A binding site made largely of loops poses a mixed chemical problem: exposed hydrophobic side chains lie among charged groups and backbone amides, and a partner must cover the former while compensating the latter for any water it displaces. Lactose-binding lectin l-2, from Acanthomorphata, presented such a surface, together with a leucine-rich helical stretch near its amino terminus. All structures and binding effects described here were computed, and none was measured.

The target sequence: MYLHSIVLCGLLHALALADPLTQTSTNTSTDLQIQQGSCPETWFSHDGRCYQYVGIKKSWADAELHCLSLDANLVSIHNDNENDFIARLIQDFNPGQEYHWIGFTDTHKEGHWMWTDGSQRDFNAWHEGEPNDNRQIEDCVHINFILPSKWNDMRCDSVYQFVCKAR

The starting design, a 66-residue minibinder: DNEELIELFEEFIEEDKEMIEELAGKIKAEKDDEDFDEDKARGLNGMAFFVYAEVKFLEKLIKELQ

The two are predicted to dock like this:
Amino acid sequence: MYLHSIVLCGLLHALALADPLTQTSTNTSTDLQIQQGSCPETWFSHDGRCYQYVGIKKSWADAELHCLSLDANLVSIHNDNENDFIARLIQDFNPGQEYHWIGFTDTHKEGHWMWTDGSQRDFNAWHEGEPNDNRQIEDCVHINFILPSKWNDMRCDSVYQFVCKAR
Amino acid sequence: DNEELIELFEEFIEEDKEMIEELAGKIKAEKDDEDFDEDKARGLNGMAFFVYAEVKFLEKLIKELQ
Repeated sequence: MYLHSIVLCGLLHALALADPLTQTSTNTSTDLQIQQGSCPETWFSHDGRCYQYVGIKKSWADAELHCLSLDANLVSIHNDNENDFIARLIQDFNPGQEYHWIGFTDTHKEGHWMWTDGSQRDFNAWHEGEPNDNRQIEDCVHINFILPSKWNDMRCDSVYQFVCKAR
Repeated sequence: DNEELIELFEEFIEEDKEMIEELAGKIKAEKDDEDFDEDKARGLNGMAFFVYAEVKFLEKLIKELQ
């Protein structure tokens, strides 16, 4: 059954590479675009804010310090459109499906999530069953867990690439 | 006919969704392991992404047949 499905999907992908349909299967929604806009070089614009992809693996704390050195924070995410933009930005720079840090944490008090930039907690995109805080040591958050754009809590000393959001 | 194709694609989508759930279970089990193997989890996550892309592709094909 799974072999049959994988073979069929492989054949459909091969055929679709010569068809405009393949272009749409690899794209995000048409309302999501990666643009530099009015942002500085290497920063990308979304909804009046500037974001930088950082392809260096760091612990969550070191990633936040890196963003701070750029007058930024680890990215905060406040709606579906912003979440999809971040996921697309990551996909464009890292198609290898690696986890990436975002600025959400409960290191200060277990179960009390906050953004490092101090912005309002008004949105989440947890994967089903998350956060589970396995062994009460998973206080930091990354994206692209299992499905695109879904969040998971993880040990803060794991080393991942990340996205900064300008202040 | 289109109805027969749609039913076939819906069956494949159900199979793919079951596979994603199985992969999710393996990824979560690996995350909980004392000896967390990040390379294994990344590989499983990549497979889940691939299968999810197939689901979206099949859903698009069904929409075009309707």

The binder consisted of two helices joined by a loop. From its first helix, A24, I27 and K28 gathered around the target's F145 and I146, while K31 formed salt bridges with the target's E130, E138 and D153. Its second helix ran past target residues Q97 to Y99 and N144 to P148. At each step, mutations were made in the parent sequence, meaning the best design up to that point, and judged against it. Mutations always refer to binder positions.

## Step 1: Loop and second helix

D33S+F50A+F57S outperformed the starting design in silico. In the second helix, F57 had rested against the target's L12, a contact that serine gave up, while position 50 had no lasting contact in either form. Loop residue 33 still only grazed the target's R135, but its neighbor D32 gained a hydrogen bond to the target's N132. That bond may have helped, although no single mutation could be credited. The triple mutant became the parent sequence.

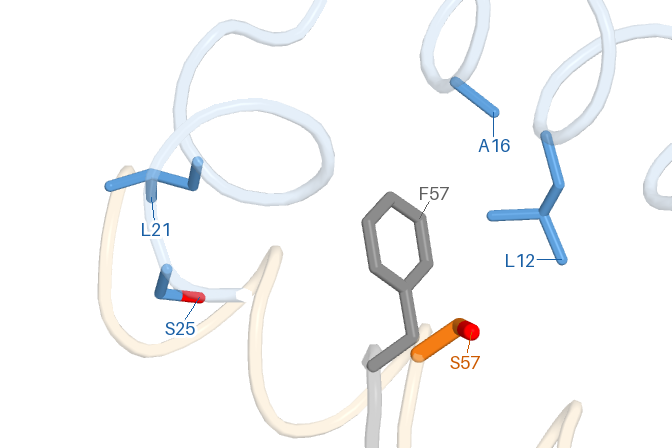
F57S, with the old side chain in gray, the new one in orange, and target residues L12, A16, L21 and S25 in blue. Here and below, any dashes link polar atoms that lie close in one sampled model; the text counts only contacts that most of the models share.

## Step 2: Arginine to glutamine

R42Q was predicted to stabilize the complex. In the second helix, arginine had leaned on the target's E98. Glutamine kept that contact, added packing against the target's Y99 and formed a hydrogen bond to its backbone. The shorter, neutral amide apparently fitted this loop better than a positive charge did, even beside an acidic residue. Q42 was carried forward.

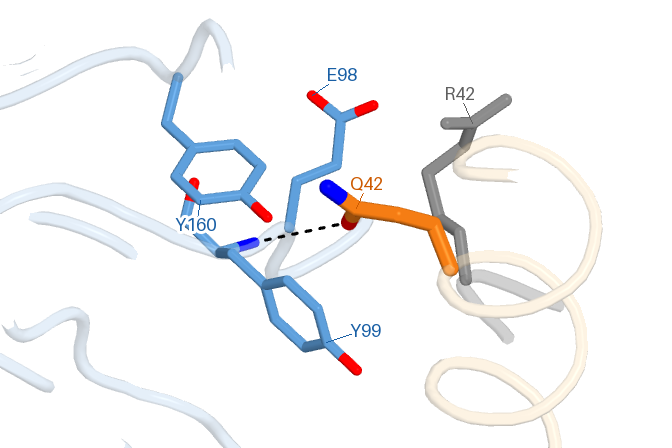
R42Q beside target residues E98, Y99 and Y160.

## Step 3: Two aromatic positions

With F36D+Y52F, computed binding went down. Loop residue 36 traded packing against the target's M154 for a salt bridge to its R155, which the binder's E38 also engaged. F52 stayed against the target's L147 and P148, but the binder's N45 lost its hydrogen bond to the target's Y99. The new ion pairs may have been too weak in water to repay these losses. Neither mutation was kept.

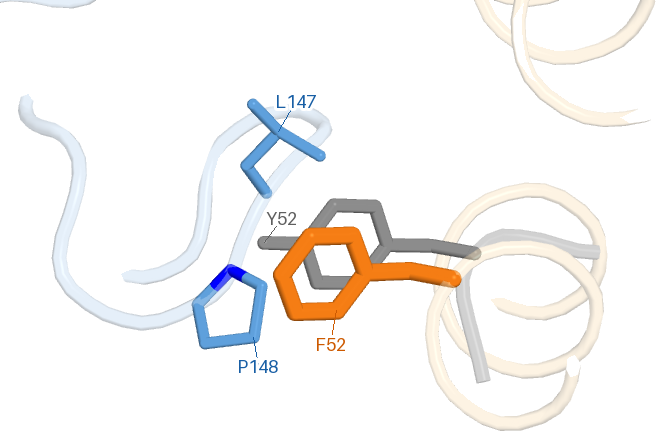
Y52F with the target's L147 and P148.

## Step 4: Along the second helix

Q42R+F49M+E54Y ranked worse than the parent sequence and was set aside. Restoring arginine removed the backbone hydrogen bond to the target's Y99, leaving a glancing contact. M49 retained most of phenylalanine's partners but lost the target's I146, and Y54 gave up glutamate's contact with the target's L8. Given step 2, the reversal at position 42 probably contributed.

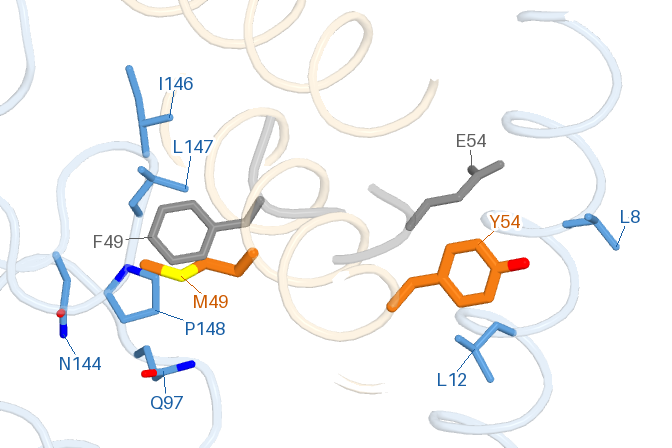
F49M+E54Y with target residues including L8, Q97, I146 and P148.

## Step 5: Proline and aspartate

E38P+A41D was predicted to destabilize the complex. Early in the second helix, E38 had both touched and hydrogen-bonded to the target's Y160, whereas proline made no sustained contact. D41 turned alanine's faint contact with the target's Y99 into packing and a hydrogen bond. This gain seemingly failed to offset the loss at position 38 or the cost of desolvating a new carboxylate, and the parent sequence stood.

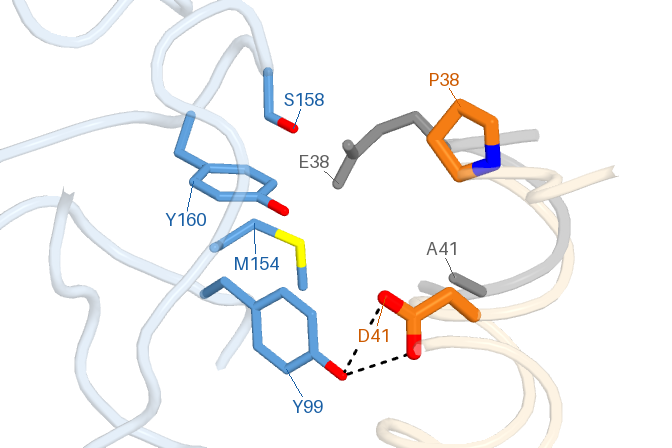
E38P+A41D near target residues Y99, M154, S158 and Y160.

## Step 6: Along the first helix

F12Y+K28A underperformed by a wide margin in silico and was discarded. Tyrosine preserved the contact of position 12 with the target's H4. K28 had laid its hydrocarbon stem against the target's F145 and I146 and bonded to the backbone of its E128, and alanine lost all of this. The truncation was the likelier cause, although the added hydroxyl at position 12 was not tested separately.

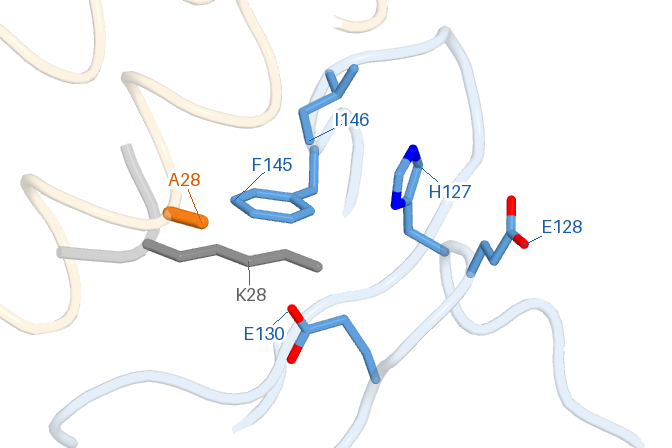
K28A with target residues H127, E128, E130, F145 and I146.

## Step 7: Isoleucine and proline

Computed binding fell steeply with Q42I+F49P, and the pair was dropped. In the parent sequence, Q42 had bonded to the backbone of the target's Y99, and F49 had covered the target loop around I146. The variant could not be placed reliably on the target, so its contacts were unknown. Proline lacks the amide hydrogen that a helix interior requires and may have distorted the second helix, while isoleucine's side chain cannot form hydrogen bonds.

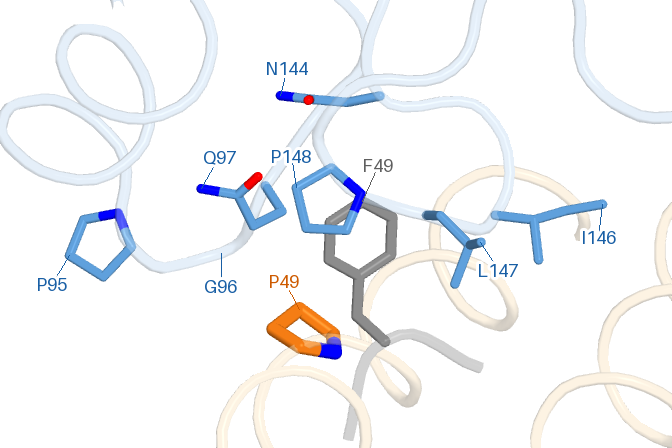
F49P with target residues including Q97, N144, I146, L147 and P148.

## Step 8: Glutamine to histidine

Q42H alone was expected to reduce affinity. The ring lay against the target's Y99 and Y160, but the contact with its E98 and the bond to the Y99 backbone disappeared. Since arginine had also lacked that bond, the results suggested that a well-placed amide mattered more here than aromatic packing. Glutamine stayed.

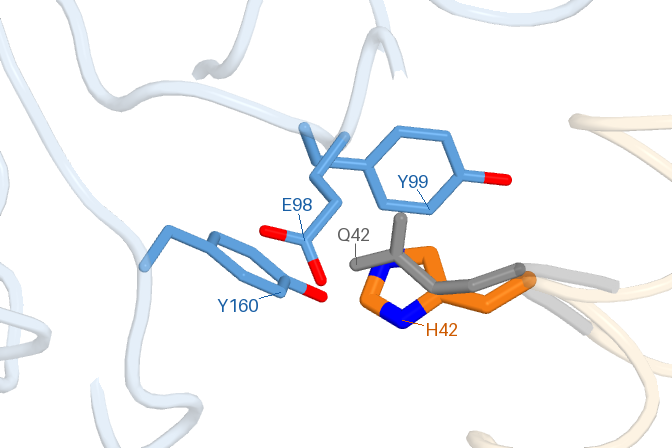
Q42H among target residues E98, Y99 and Y160.

## Step 9: Two smaller side chains

E38D+F49I ranked better than the parent sequence. Aspartate preserved the packing and hydrogen bond with the target's Y160, using a shorter side chain with less freedom to lose on binding. I49 kept the target's Q97 and P148 but no longer reached its N144, I146 or L147. The contacts alone did not explain the improvement, and neither mutation was isolated. Both entered the parent sequence.

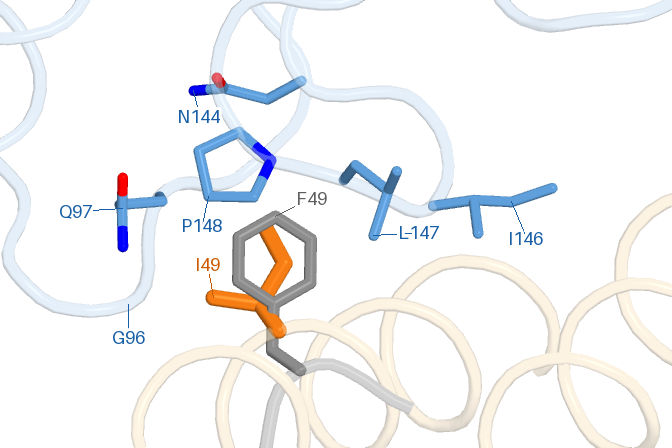
F49I with target residues G96, Q97, N144, I146, L147 and P148.

## Step 10: A loop proline and a helical ring

E34P+L58F left computed binding essentially unchanged. In the loop, proline gave up glutamate's salt bridge with the target's R135 and merely brushed that residue. In the second helix, phenylalanine met the target's L8 as leucine had. Either the salt bridge was worth little or the two mutations offset each other. Neither was adopted.

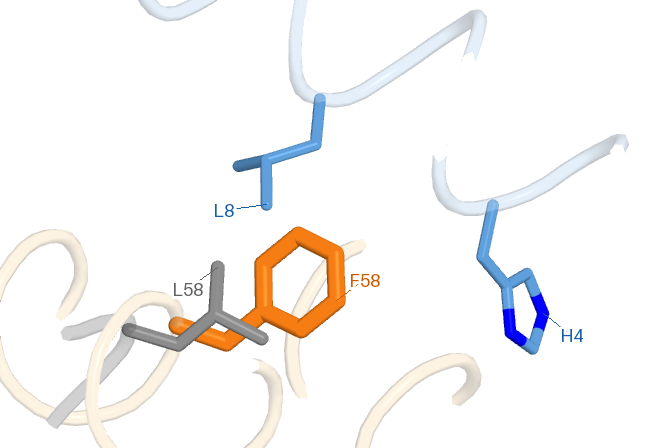
L58F beside the target's H4 and L8.

## Step 11: In and around the loop

D32Y+F36T+I49M underperformed in silico. Y32 kept a hydrogen bond to the target's N132 and exchanged its N134 for E130 as a partner. T36 lost phenylalanine's packing against the target's M154 and R155, while M49 added contacts with the target's N144 and L147. Elsewhere, the binder's K31 and N45 lost side-chain hydrogen bonds to the target's N132 and Y99, respectively, and its E54 left the target's L8. These scattered losses plausibly outweighed the gains, and the variant was rejected.

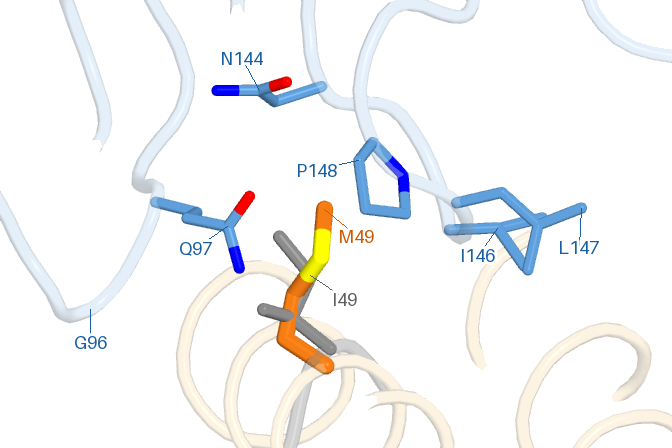
I49M with target residues including Q97, N144, L147 and P148.

## Step 12: Tryptophan and lysine

F12W+G46K ranked about level with the parent sequence, which was retained. The larger ring kept the target's H4, V7 and L8 and extended to its L11. In the second helix, lysine formed a salt bridge with the target's E98 where glycine had made no stable contact. The interface grew without a predicted benefit, perhaps because ordering and desolvating the new side chains consumed what they gained.

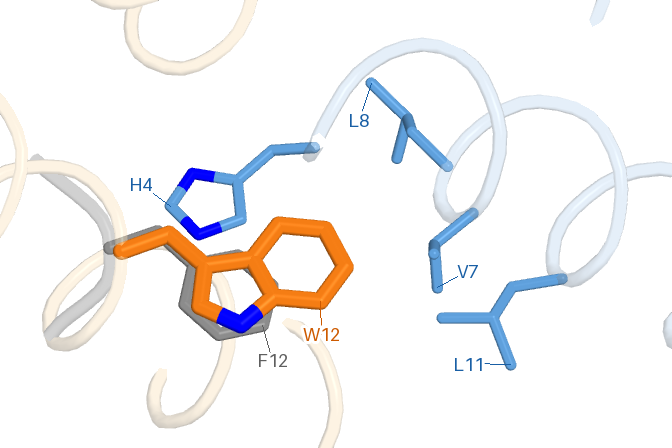
F12W against target residues H4, V7, L8 and L11.

## Step 13: Three hydrophobic exchanges

M19L+I27F+Y52M was predicted to destabilize the complex severely and was not kept. In the parent sequence, M19 had touched the target's M1, I27 its F145 and I146, and Y52 its L147 and P148. No trustworthy binding arrangement emerged for the variant, so the cause could not be assigned. As all the replacements were nonpolar, shape may have mattered beyond hydrophobicity, with crowding by the ring at position 27 one possibility.

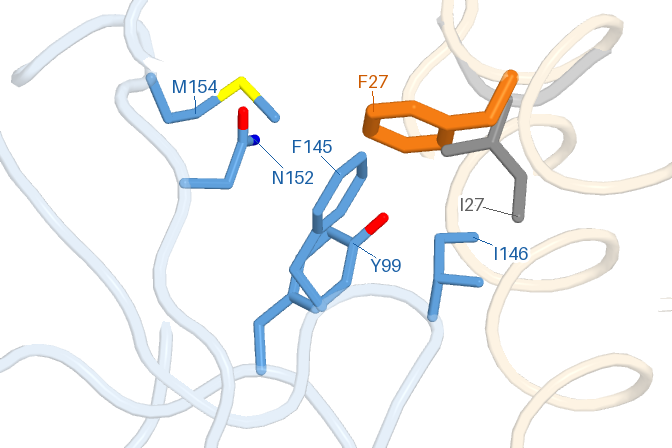
I27F with target residues Y99, F145, I146, N152 and M154.

## Step 14: Lysine to isoleucine

K28I made no appreciable difference to predicted affinity. Isoleucine lost the hydrogen bond to the backbone of the target's E128 but still lay against its F145 and I146. Read alongside the alanine variant of step 6, this suggested that lysine served substantially as a hydrocarbon chain, and that its polar tip was dispensable when suitable packing remained. The parent sequence kept K28.

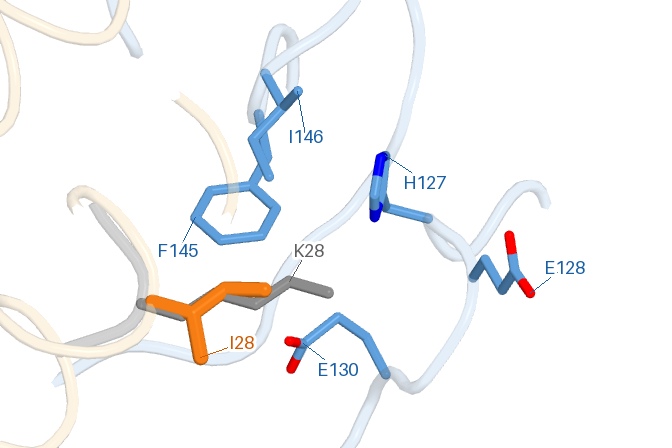
K28I near target residues including E128, F145 and I146.

## Step 15: Methionine and lysine

F36M+G46K performed on a par with the parent sequence in silico. Methionine held on to the target's M154 but not its R155, K46 again paired with the target's E98, and the binder's E54 lost touch with the target's L8. Unlike aspartate and threonine at position 36, methionine preserved a nonpolar contact, which may explain why this variant was tolerated. It was not carried forward.

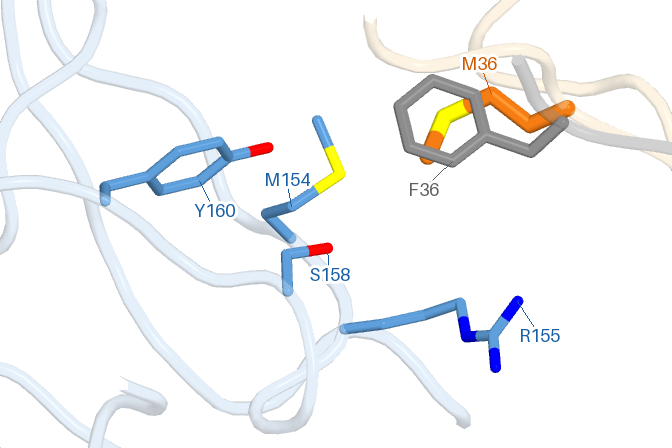
F36M with target residues M154, R155, S158 and Y160.

## Step 16: Tryptophan alone

On its own, F12W ranked about the same as the parent sequence. This time the ring touched the target's H4 and V7 but missed its L8, which phenylalanine had reached. The binder's E54 gained hydrogen bonds to the target's S5, while its K31 and D32 lost theirs to the target's N132. The larger ring seemed to offer no consistent advantage, and F12 remained.

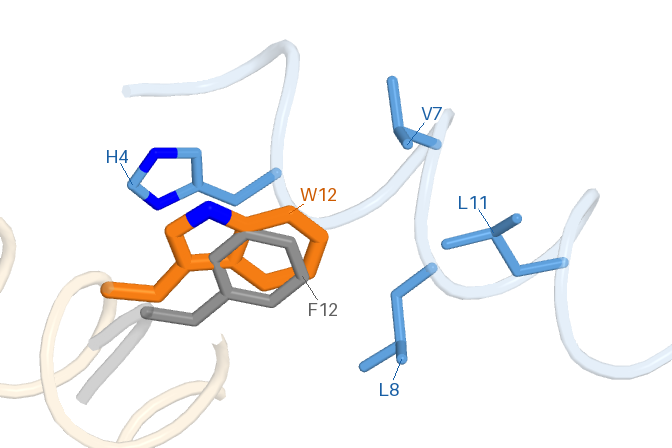
F12W as a single mutation, with the target's H4, V7, L8 and L11.

## Step 17: Leucine and tryptophan

I20L+K28W lowered computed binding and was set aside. Position 20 remained marginal, skimming the target's L147 and no longer its I146. Tryptophan kept the target's F145 and I146 and spread onto its G129 and E130, but lost the E128 backbone bond. The binder's F36 also parted from the target's R155, although D32 escaped a like-charge approach to the target's E138. Because isoleucine had shed the same backbone bond without penalty, tryptophan's bulk or the change at position 20 was the likelier explanation.

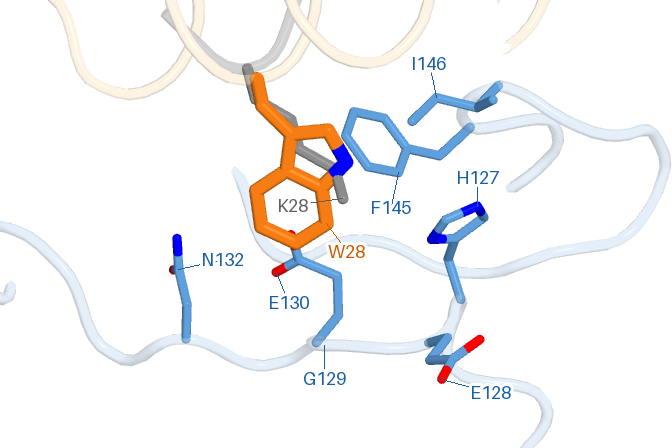
K28W with target residues including E128, G129, E130, F145 and I146.

## Step 18: Lysine alone

G46K by itself was predicted neither to stabilize nor to destabilize the complex. As in steps 12 and 15, lysine supplied packing and a salt bridge with the target's E98 that glycine lacked. The attraction probably just paid for stripping water from the charges and restraining a flexible chain. Glycine was retained.

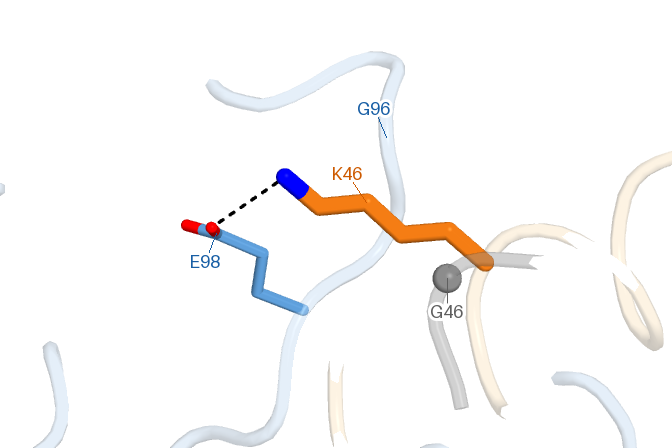
G46K beside target residues G96 and E98.

## What the site favored

The best design was the parent sequence established in step 9. It carried D33S+E38D+R42Q+F49I+F50A+F57S and ranked far better than the starting design.

The final sequence: DNEELIELFEEFIEEDKEMIEELAGKIKAEKDSEDFDDDKAQGLNGMAIAVYAEVKSLEKLIKELQ

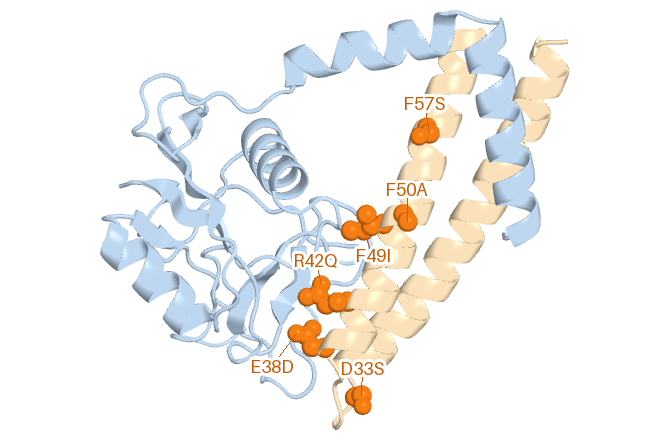
The whole final complex, with the target in pale blue, the binder in pale orange and side chains that differ from the start as orange spheres.

The predictions favored a binder that surrounded the target's F145 to P148 loop with fitted nonpolar surface, supplied by A24, I27, K28, A48, I49 and Y52. At position 28, lysine and isoleucine served about equally. Position 36 appeared to need a hydrophobic side chain, phenylalanine or methionine, against the target's M154, and position 12 accepted phenylalanine or tryptophan against the target's amino-terminal helix.

Among polar positions, the clearest preference was for glutamine at 42, bonded to the backbone of the target's Y99. The favored design also had an acidic residue at 38 facing the target's Y160, K31 amid the target's E130, E138 and D153, and N45 bonded to the target's Y99 and the backbone of its N144 and I146. K31 and N45 were never mutated, so their importance was inferred from contacts alone.

The predictions argued against arginine or histidine at 42. With less certainty, because the mutations came in groups, they also disfavored proline in the second helix, alanine or tryptophan at 28, small polar residues at 36, methionine at 49, and reshaping positions 19, 27 and 52 together. An extra salt bridge from position 46 earned nothing, and the computed ranking generally favored well-placed side chains over ones that simply touched more of the target.